The target is the archaeal large ribosomal subunit protein eL30.

Target sequence: MDIDKAVSTAVKTGKVSFGSNSAVQNAQTGRAKLIILAANCPKEIRDDVEHYSKLSKLPVVTYKGSSLDLAAACGKPFSVSALSIREPGDSEILRITETDEPDESNGGNE

Starting minibinder sequence: IEAARVAGMLAVGEILKDQSEEEIRDIAGDQWPAQLRPLRRARELVEADGTKKVMLAILDIYIEVLEEKAQ

This is the structural model for those sequences.
């Protein structure tokens, strides 16, 4: 899966929220379908998101790039430390939770 | 250069027009205070133009959040 393209499509055709505070709130309430954290997301925010998402049974994934790289994937000129996918739209972004192990694109093997 | 950074801040303001104030504050909270200088200059340009009241309000919120982070 081309994660950068999937993120871009979700932003264009779906419903997303940008920001660390909204990600924590969505983890608390379960009002998102997926939360994506940048690799440099502050530890306090990551810990909160993971804690509440476990309780809400909300998938959380870590984007392999920085908040600047995630912003570029979203097509936004501002840094994105956390991205909440409320509706995937035409994107396949929710498939990222299928735990596939592609040869090159996701962390594990590199 | 400085002009490119100011243009970037204007582009941010245009994109944020579709966001609520709460969403704008959350987005601004993820940004680095180093954006303040070009952001303030973008605000000056928008204010001088006088026809972009929504953008001015957005930039004011954004600056407020970043100034709090810088302190």
């Amino acid at each position: 899966m081309d994660i950068d393209k999937a993120v871009s499509t979700a932003v264009k055709t779906g419903k997303v929220s940008f920001g660390s505070n909204s990600a924590v709130q969505n983890a608390q309430t379960g009002r998102a379908k997926l939360i994506i954290l940048a690799a440099n997301c502050p530890k306090e925010i990551r810990d909160d998101v993971e804690h509440y998402s476990k309780l809400s049974k909300l998938p959380v994934v870590t984007y392999k790039g920085s908040s600047l790289d995630l912003a570029a994937a979203c097509g936004k000129p501002f840094s994105v430390s956390a991205l909440s996918i409320r509706e995937p739209g035409d994107s396949e972004i929710l498939r990222i939770t299928e735990t596939d192990e592609p040869d090159e694109s996701n962390g594990g093997n590199e | 250069i400085e002009a490119a950074r100011v243009a970037g801040m204007l582009a941010v303001g245009e994109i944020l027009k579709d966001q609520s104030e709460e969403e704008i504050r959350d987005i601004a909270g993820d940004q680095w205070p180093a954006q303040l200088r070009p952001l303030r200059r973008a605000r000056e340009l928008v204010e001088a133009d006088g026809t972009k009241k929504v953008m001015l309000a957005i930039l004011d919120i954004y600056i407020e959040v970043l100034e709090e982070k810088a302190q």

All structures and effects on binding described here are computed, and none has been tested by experiment.

The first mutant has lysine in place of the binder's Ile15 and valine in place of its Ile27, and ranks far lower than the starting design, which remains the template for further mutation. Ile15, in helix 1, rests on target Pro77, while Ile27, in helix 2, lies against target Phe18 and Phe78. The mutant has no reliable modeled position on the target, perhaps because adding a charge and shortening a side chain weaken this nonpolar packing.

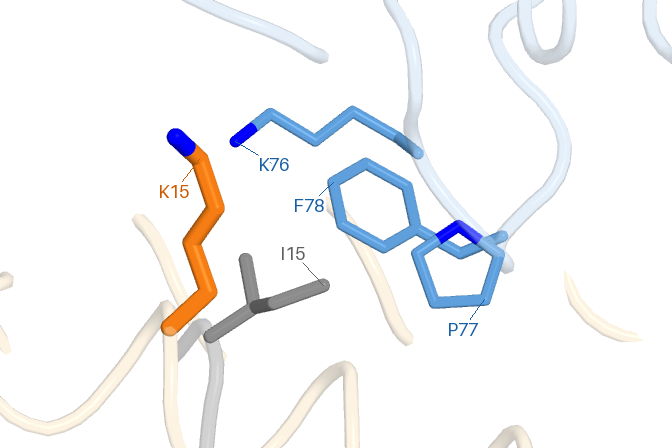
Lysine in place of Ile15, overlaid on the template's pose near target Lys76, Pro77 and Phe78, with the old side chain gray, the new one orange and target residues blue. The close-ups each come from a single predicted structure, whose polar contacts are dashed; only those that persist from model to model count as bonds in the text.

With leucine in place of both Ala11 and Glu22, the binder is predicted to bind worse. Ala11 in helix 1 only grazes target Pro77, as Glu22 in helix 2 does target Gln25. These marginal contacts do not explain the loss, and the leucines cannot be placed with certainty.

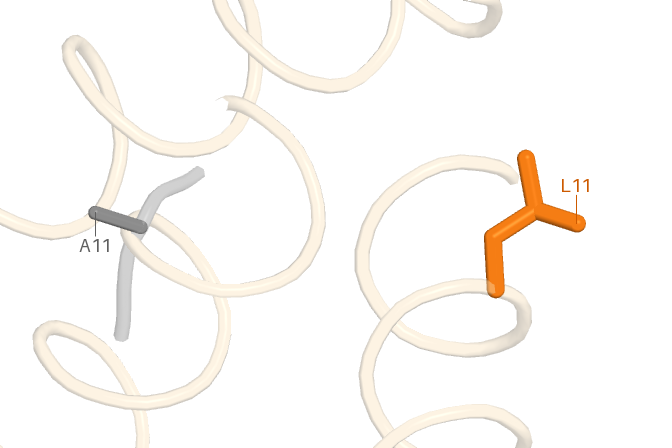
Leucine in place of Ala11, overlaid on the template's pose.

Methionine in place of the binder's Gln31 comes out behind in the prediction. This loop glutamine contacts target Phe78 and Ser79 and hydrogen-bonds to the latter's backbone. Methionine is similar in size but lacks the amide, so a missing hydrogen bond may be why no convincing complex emerges.

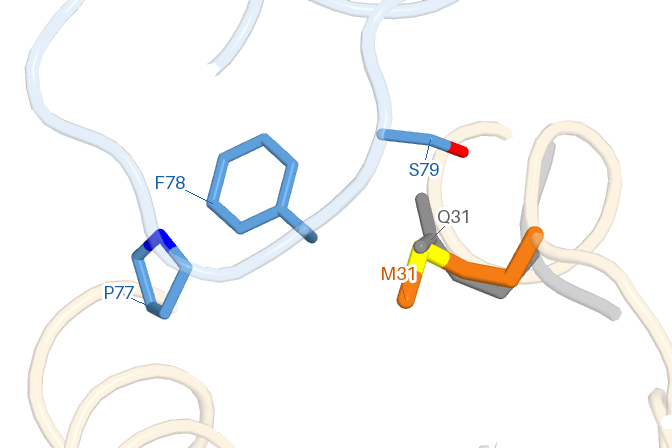
Methionine in place of Gln31, with target Pro77, Phe78 and Ser79.

Lysine in place of Leu16, together with valine in place of Ile27, gives the binder a large predicted loss. Leu16 in helix 1 only brushes target Phe78, whereas Ile27 sits against both target phenylalanines. The mutant's docking is uncertain, but valine may fall short of the rings, or lysine may be poorly tolerated beside them.

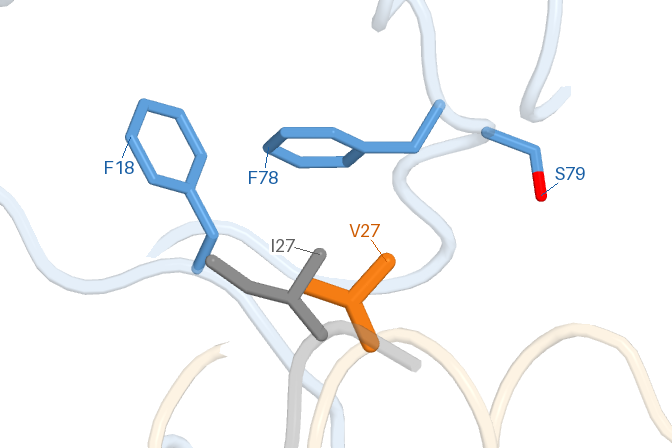
Valine in place of Ile27, with target Phe18, Phe78 and Ser79.

A mutant with methionine in place of Val12 and leucine in place of Ile27 ranks lower. In the template, Val12 of helix 1 meets target Pro77, and Ile27 meets the target's aromatic pair. The new contacts are unresolved, but both replacements are hydrophobic, which suggests that shape also matters at one or both positions.

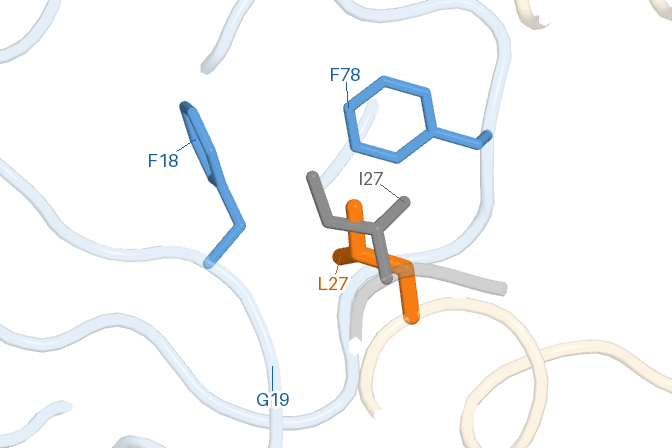
Leucine in place of Ile27, with target Phe18, Gly19 and Phe78.

Aspartate in place of the binder's Glu22 ranks about level with the template and is not kept. The shorter acid gives up a faint contact with target Gln25. Binder Asp26 also loses its contact with target Gly19 and its hydrogen bonds to the backbone of target Ser20 and Asn21, apparently at little cost.

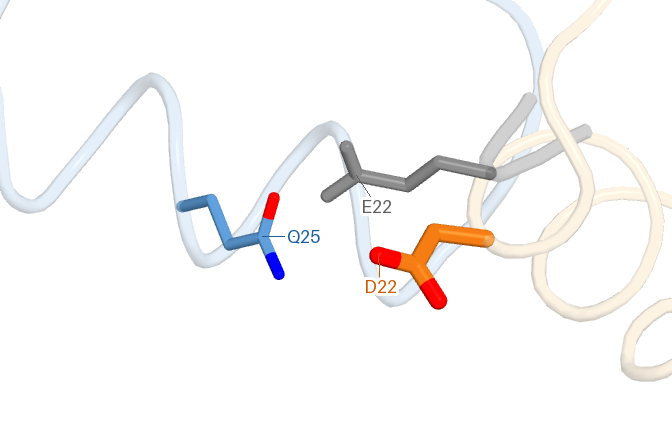
Aspartate in place of Glu22, with target Gln25.

With phenylalanine in place of Val12, the mutant is predicted to bind worse. Valine fits against target Pro77, whereas the phenylalanine mutant finds no dependable binding arrangement. The ring may be too bulky for the space that valine fills.

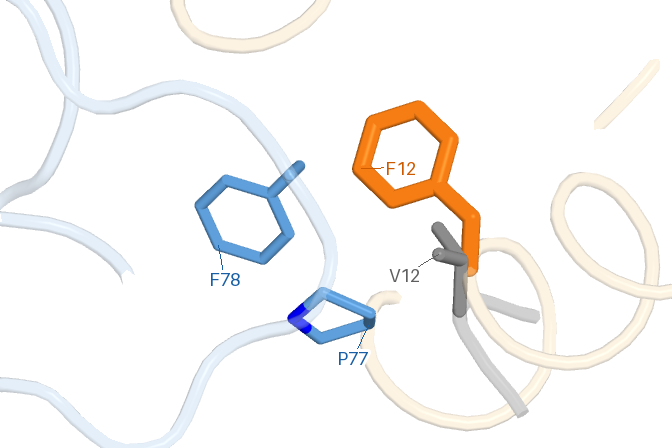
Phenylalanine in place of Val12, with target Pro77 and Phe78.

Glutamine in place of both Asp26 and Ile27 puts the binder behind in the prediction. Asp26, in helix 2, hydrogen-bonds to the backbone of target Ser20, Asn21 and Ser22 and to the Ser22 side chain. These residues begin a target helix, where exposed backbone NH groups generally suit a negative charge. The mutations remove both that charge and the neighboring hydrophobic side chain, and either could account for the poorly defined complex.

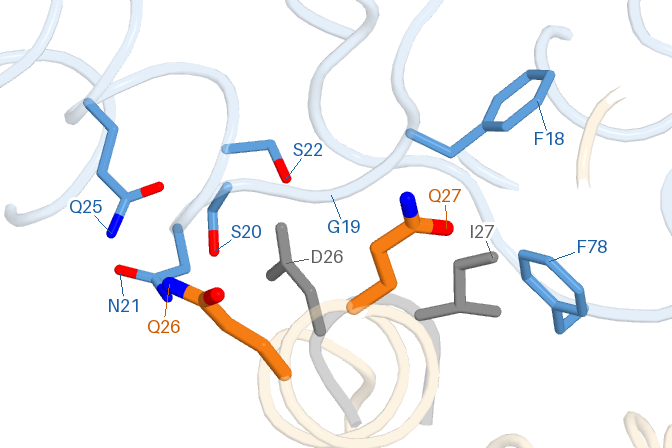
Glutamine in place of Asp26 and Ile27, with target Phe18, Ser20, Asn21, Ser22 and Phe78.

Valine in place of Ile27 and leucine in place of Asp30 yield a mutant that ranks far lower. Binder Asp30, also in helix 2, touches target Gly19 and hydrogen-bonds to the backbone and side chain of target Ser20. No trustworthy docking is obtained, but a leucine side chain cannot make those bonds. Its cost cannot be separated from that of the valine.

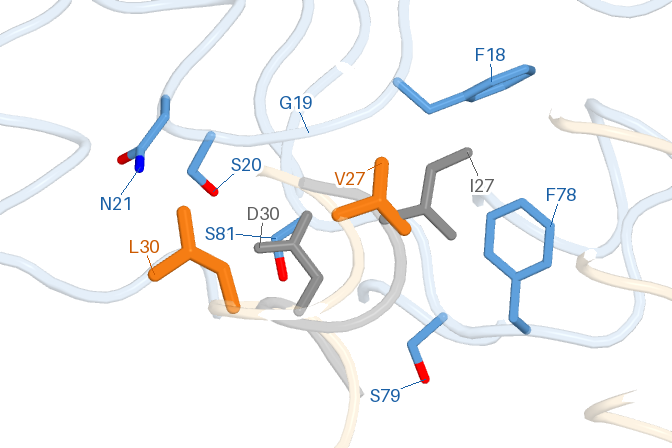
Leucine in place of Asp30 and valine in place of Ile27, with target Phe18, Gly19, Ser20 and Phe78.

Phenylalanine in place of both Ala11 and Ile27 of the binder brings a predicted loss. Ala11 skims target Pro77, and Ile27 faces target Phe18 and Phe78. Although aromatic rings often associate with such residues, the mutant's placement is doubtful, and the added bulk may crowd the interface.

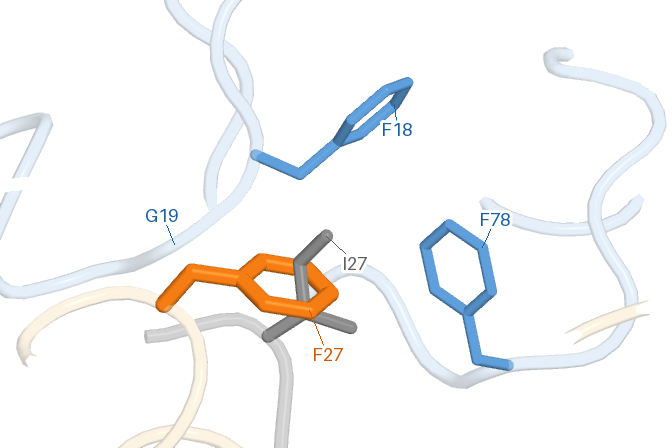
Phenylalanine in place of Ile27, with target Phe18, Gly19 and Phe78.

Glycine in place of the binder's Ile58 comes out ahead in the prediction, and this mutant becomes the template. Neither residue at this helix 4 position makes lasting contact with the target. Elsewhere, binder Ala11 settles onto target Pro77 and binder Ile15 reaches target Phe78, while binder Asp26 loses its contact with target Gly19 and its bonds to the Ser20 and Asn21 backbone. A small rearrangement of the binder's helices is possible, but the cause of the gain is unclear.

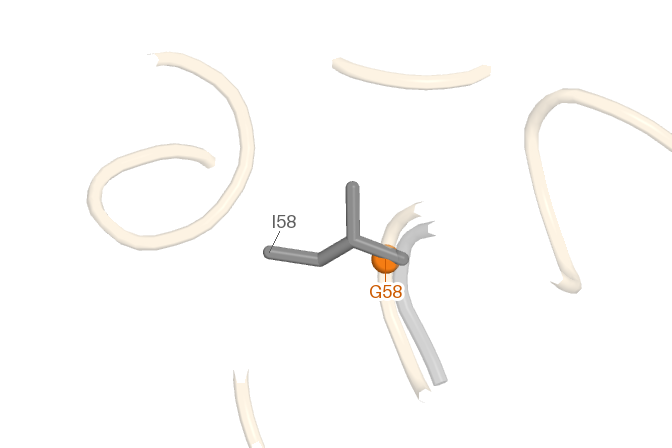
Glycine in place of Ile58, with no target residue close enough to draw.

With glutamate in place of Ala11 and aspartate in place of Ile27, the binder is predicted to bind far worse than the new template. Both original residues now cover nonpolar target surface, at Pro77 and at Phe18 and Phe78 respectively. Burying acids there would strip them of water without providing partners, a plausible reason why the mutant cannot be docked reliably.

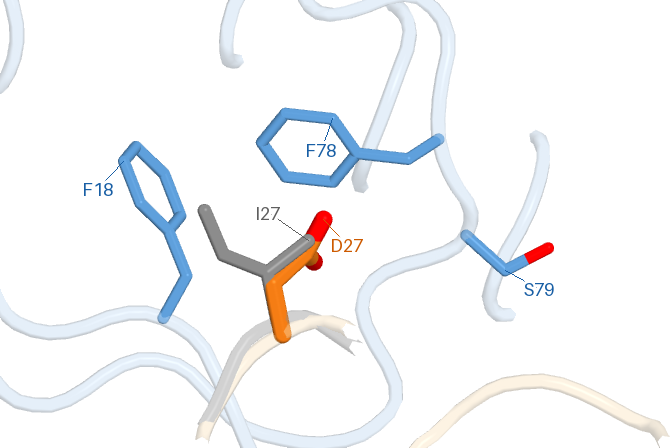
Aspartate in place of Ile27, overlaid on the template's pose near target Phe18, Phe78 and Ser79.

Arginine in place of Gly8 and tyrosine in place of Ile15, both in binder helix 1, give a large predicted gain and are carried forward. Gly8 has no persistent contact, whereas arginine lies against target Pro77. Ile15 touches target Pro77 and Phe78, whereas tyrosine spans target Phe18, Lys76 and Phe78. Binder Asp26 also recovers the interactions it had lost. The larger side chains probably cover the target's nonpolar patch more fully, although neither can be credited alone.

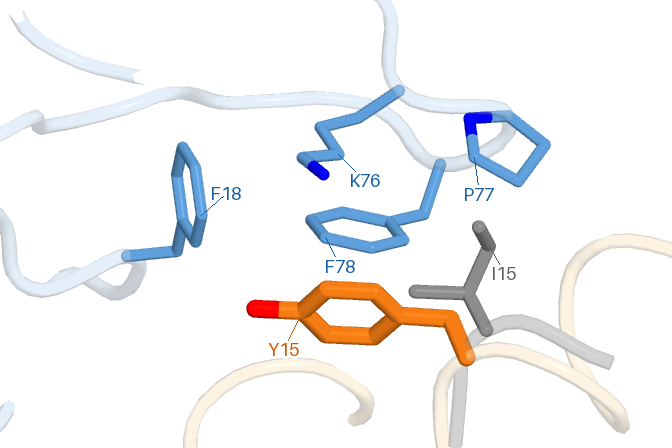
Tyrosine in place of Ile15, with target Phe18, Lys76, Pro77 and Phe78.

A mutant with serine in place of Ile1 and arginine in place of Val54 ranks far higher and becomes the template. These positions, at the binder's N-terminus and in helix 4, have no consistent contact with the target before or after, so the contacts offer no explanation. More polar residues may suit the binder's own fold or surface.

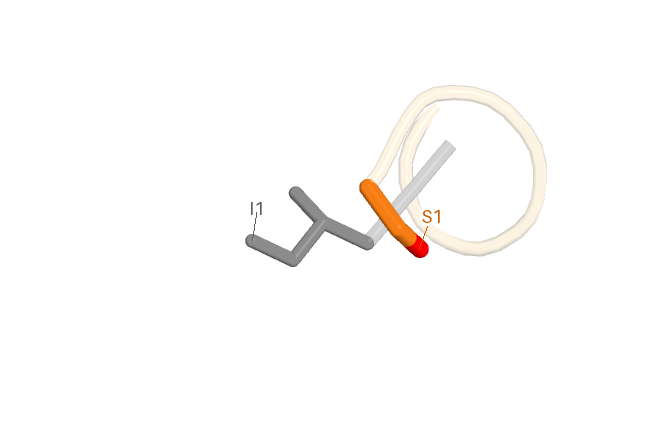
Serine in place of Ile1, with no target residue close enough to draw.

Arginine in place of Tyr15 and glutamate in place of Asp26 leave the binder far behind in the prediction. The mutant's binding mode is undetermined. Arginine may be a poor substitute for a ring against target Phe18 and Phe78, and glutamate, despite keeping the charge, may be too long to reproduce the hydrogen bonds at the start of the target helix.

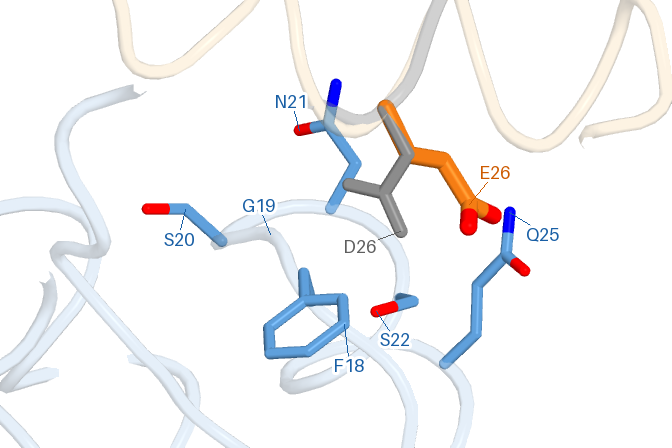
Glutamate in place of Asp26, with target Gly19, Ser20, Asn21 and Ser22.

With isoleucine in place of Val12 and methionine in place of Gln31, the mutant ranks far lower. Isoleucine keeps the contact with target Pro77 and adds one with Phe78. Methionine still lies against target Phe78 and Ser79 but lacks glutamine's backbone hydrogen bond. Binder Arg8 exchanges its packing against target Pro77 for a bond to that residue's backbone, and binder Ile27 and Asp30 no longer pack against target Phe18 and Ser81, respectively. Since methionine alone also ranks lower in an earlier template, its missing bond probably contributes.

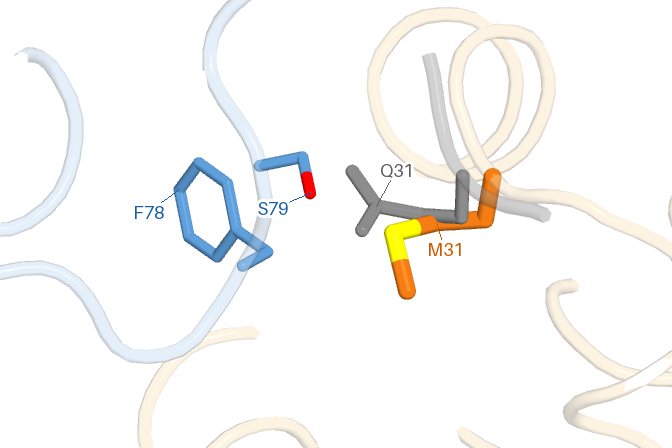
Methionine in place of Gln31, with target Phe78 and Ser79.

The best design overall has serine in place of Ile1, arginine in place of Gly8, tyrosine in place of Ile15, arginine in place of Val54 and glycine in place of Ile58. It is predicted to bind far better than the starting design, and its interface is modeled with confidence.

Final sequence: SEAARVARMLAVGEYLKDQSEEEIRDIAGDQWPAQLRPLRRARELVEADGTKKRMLAGLDIYIEVLEEKAQ

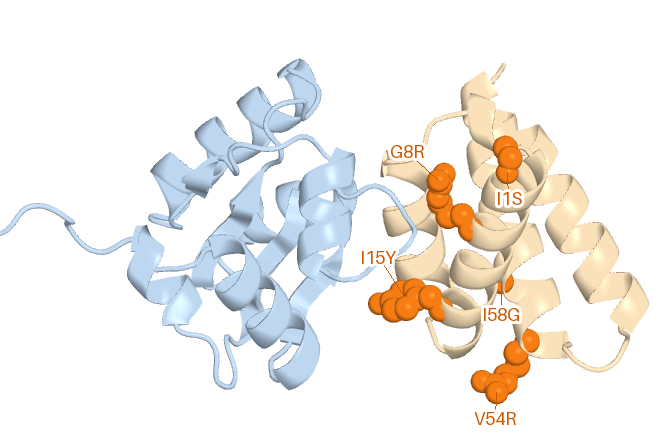
The final complex, with the target pale blue, the binder pale orange and side chains that differ from the start as orange spheres.

The predictions favor a binder that covers the target's nonpolar Phe18, Pro77 and Phe78 while hydrogen-bonding to the nearby backbone. In binder helix 1, this means compact Ala11 and Val12 against the proline, flanked by the long Arg8 and aromatic Tyr15, which are supported only as a pair. In helix 2, the branched, hydrophobic Ile27 meets both phenylalanines. Every mutant that replaces it ranks lower, though each also carries a second mutation.

For the polar contacts, the predictions favor short acids at binder positions 26 and 30, facing the target helix that begins at Ser20, again on the evidence of paired mutations. They also favor glutamine at position 31, whose amide can bond to the backbone of target Ser79. Away from the interface, they prefer binder Gly58 and the Ser1 and Arg54 pair, for reasons that remain uncertain. They weigh against a bulky ring at position 12, charges at the nonpolar contact positions 11, 15 and 27, and hydrophobic replacements for the side chains that hydrogen-bond to the target's backbone.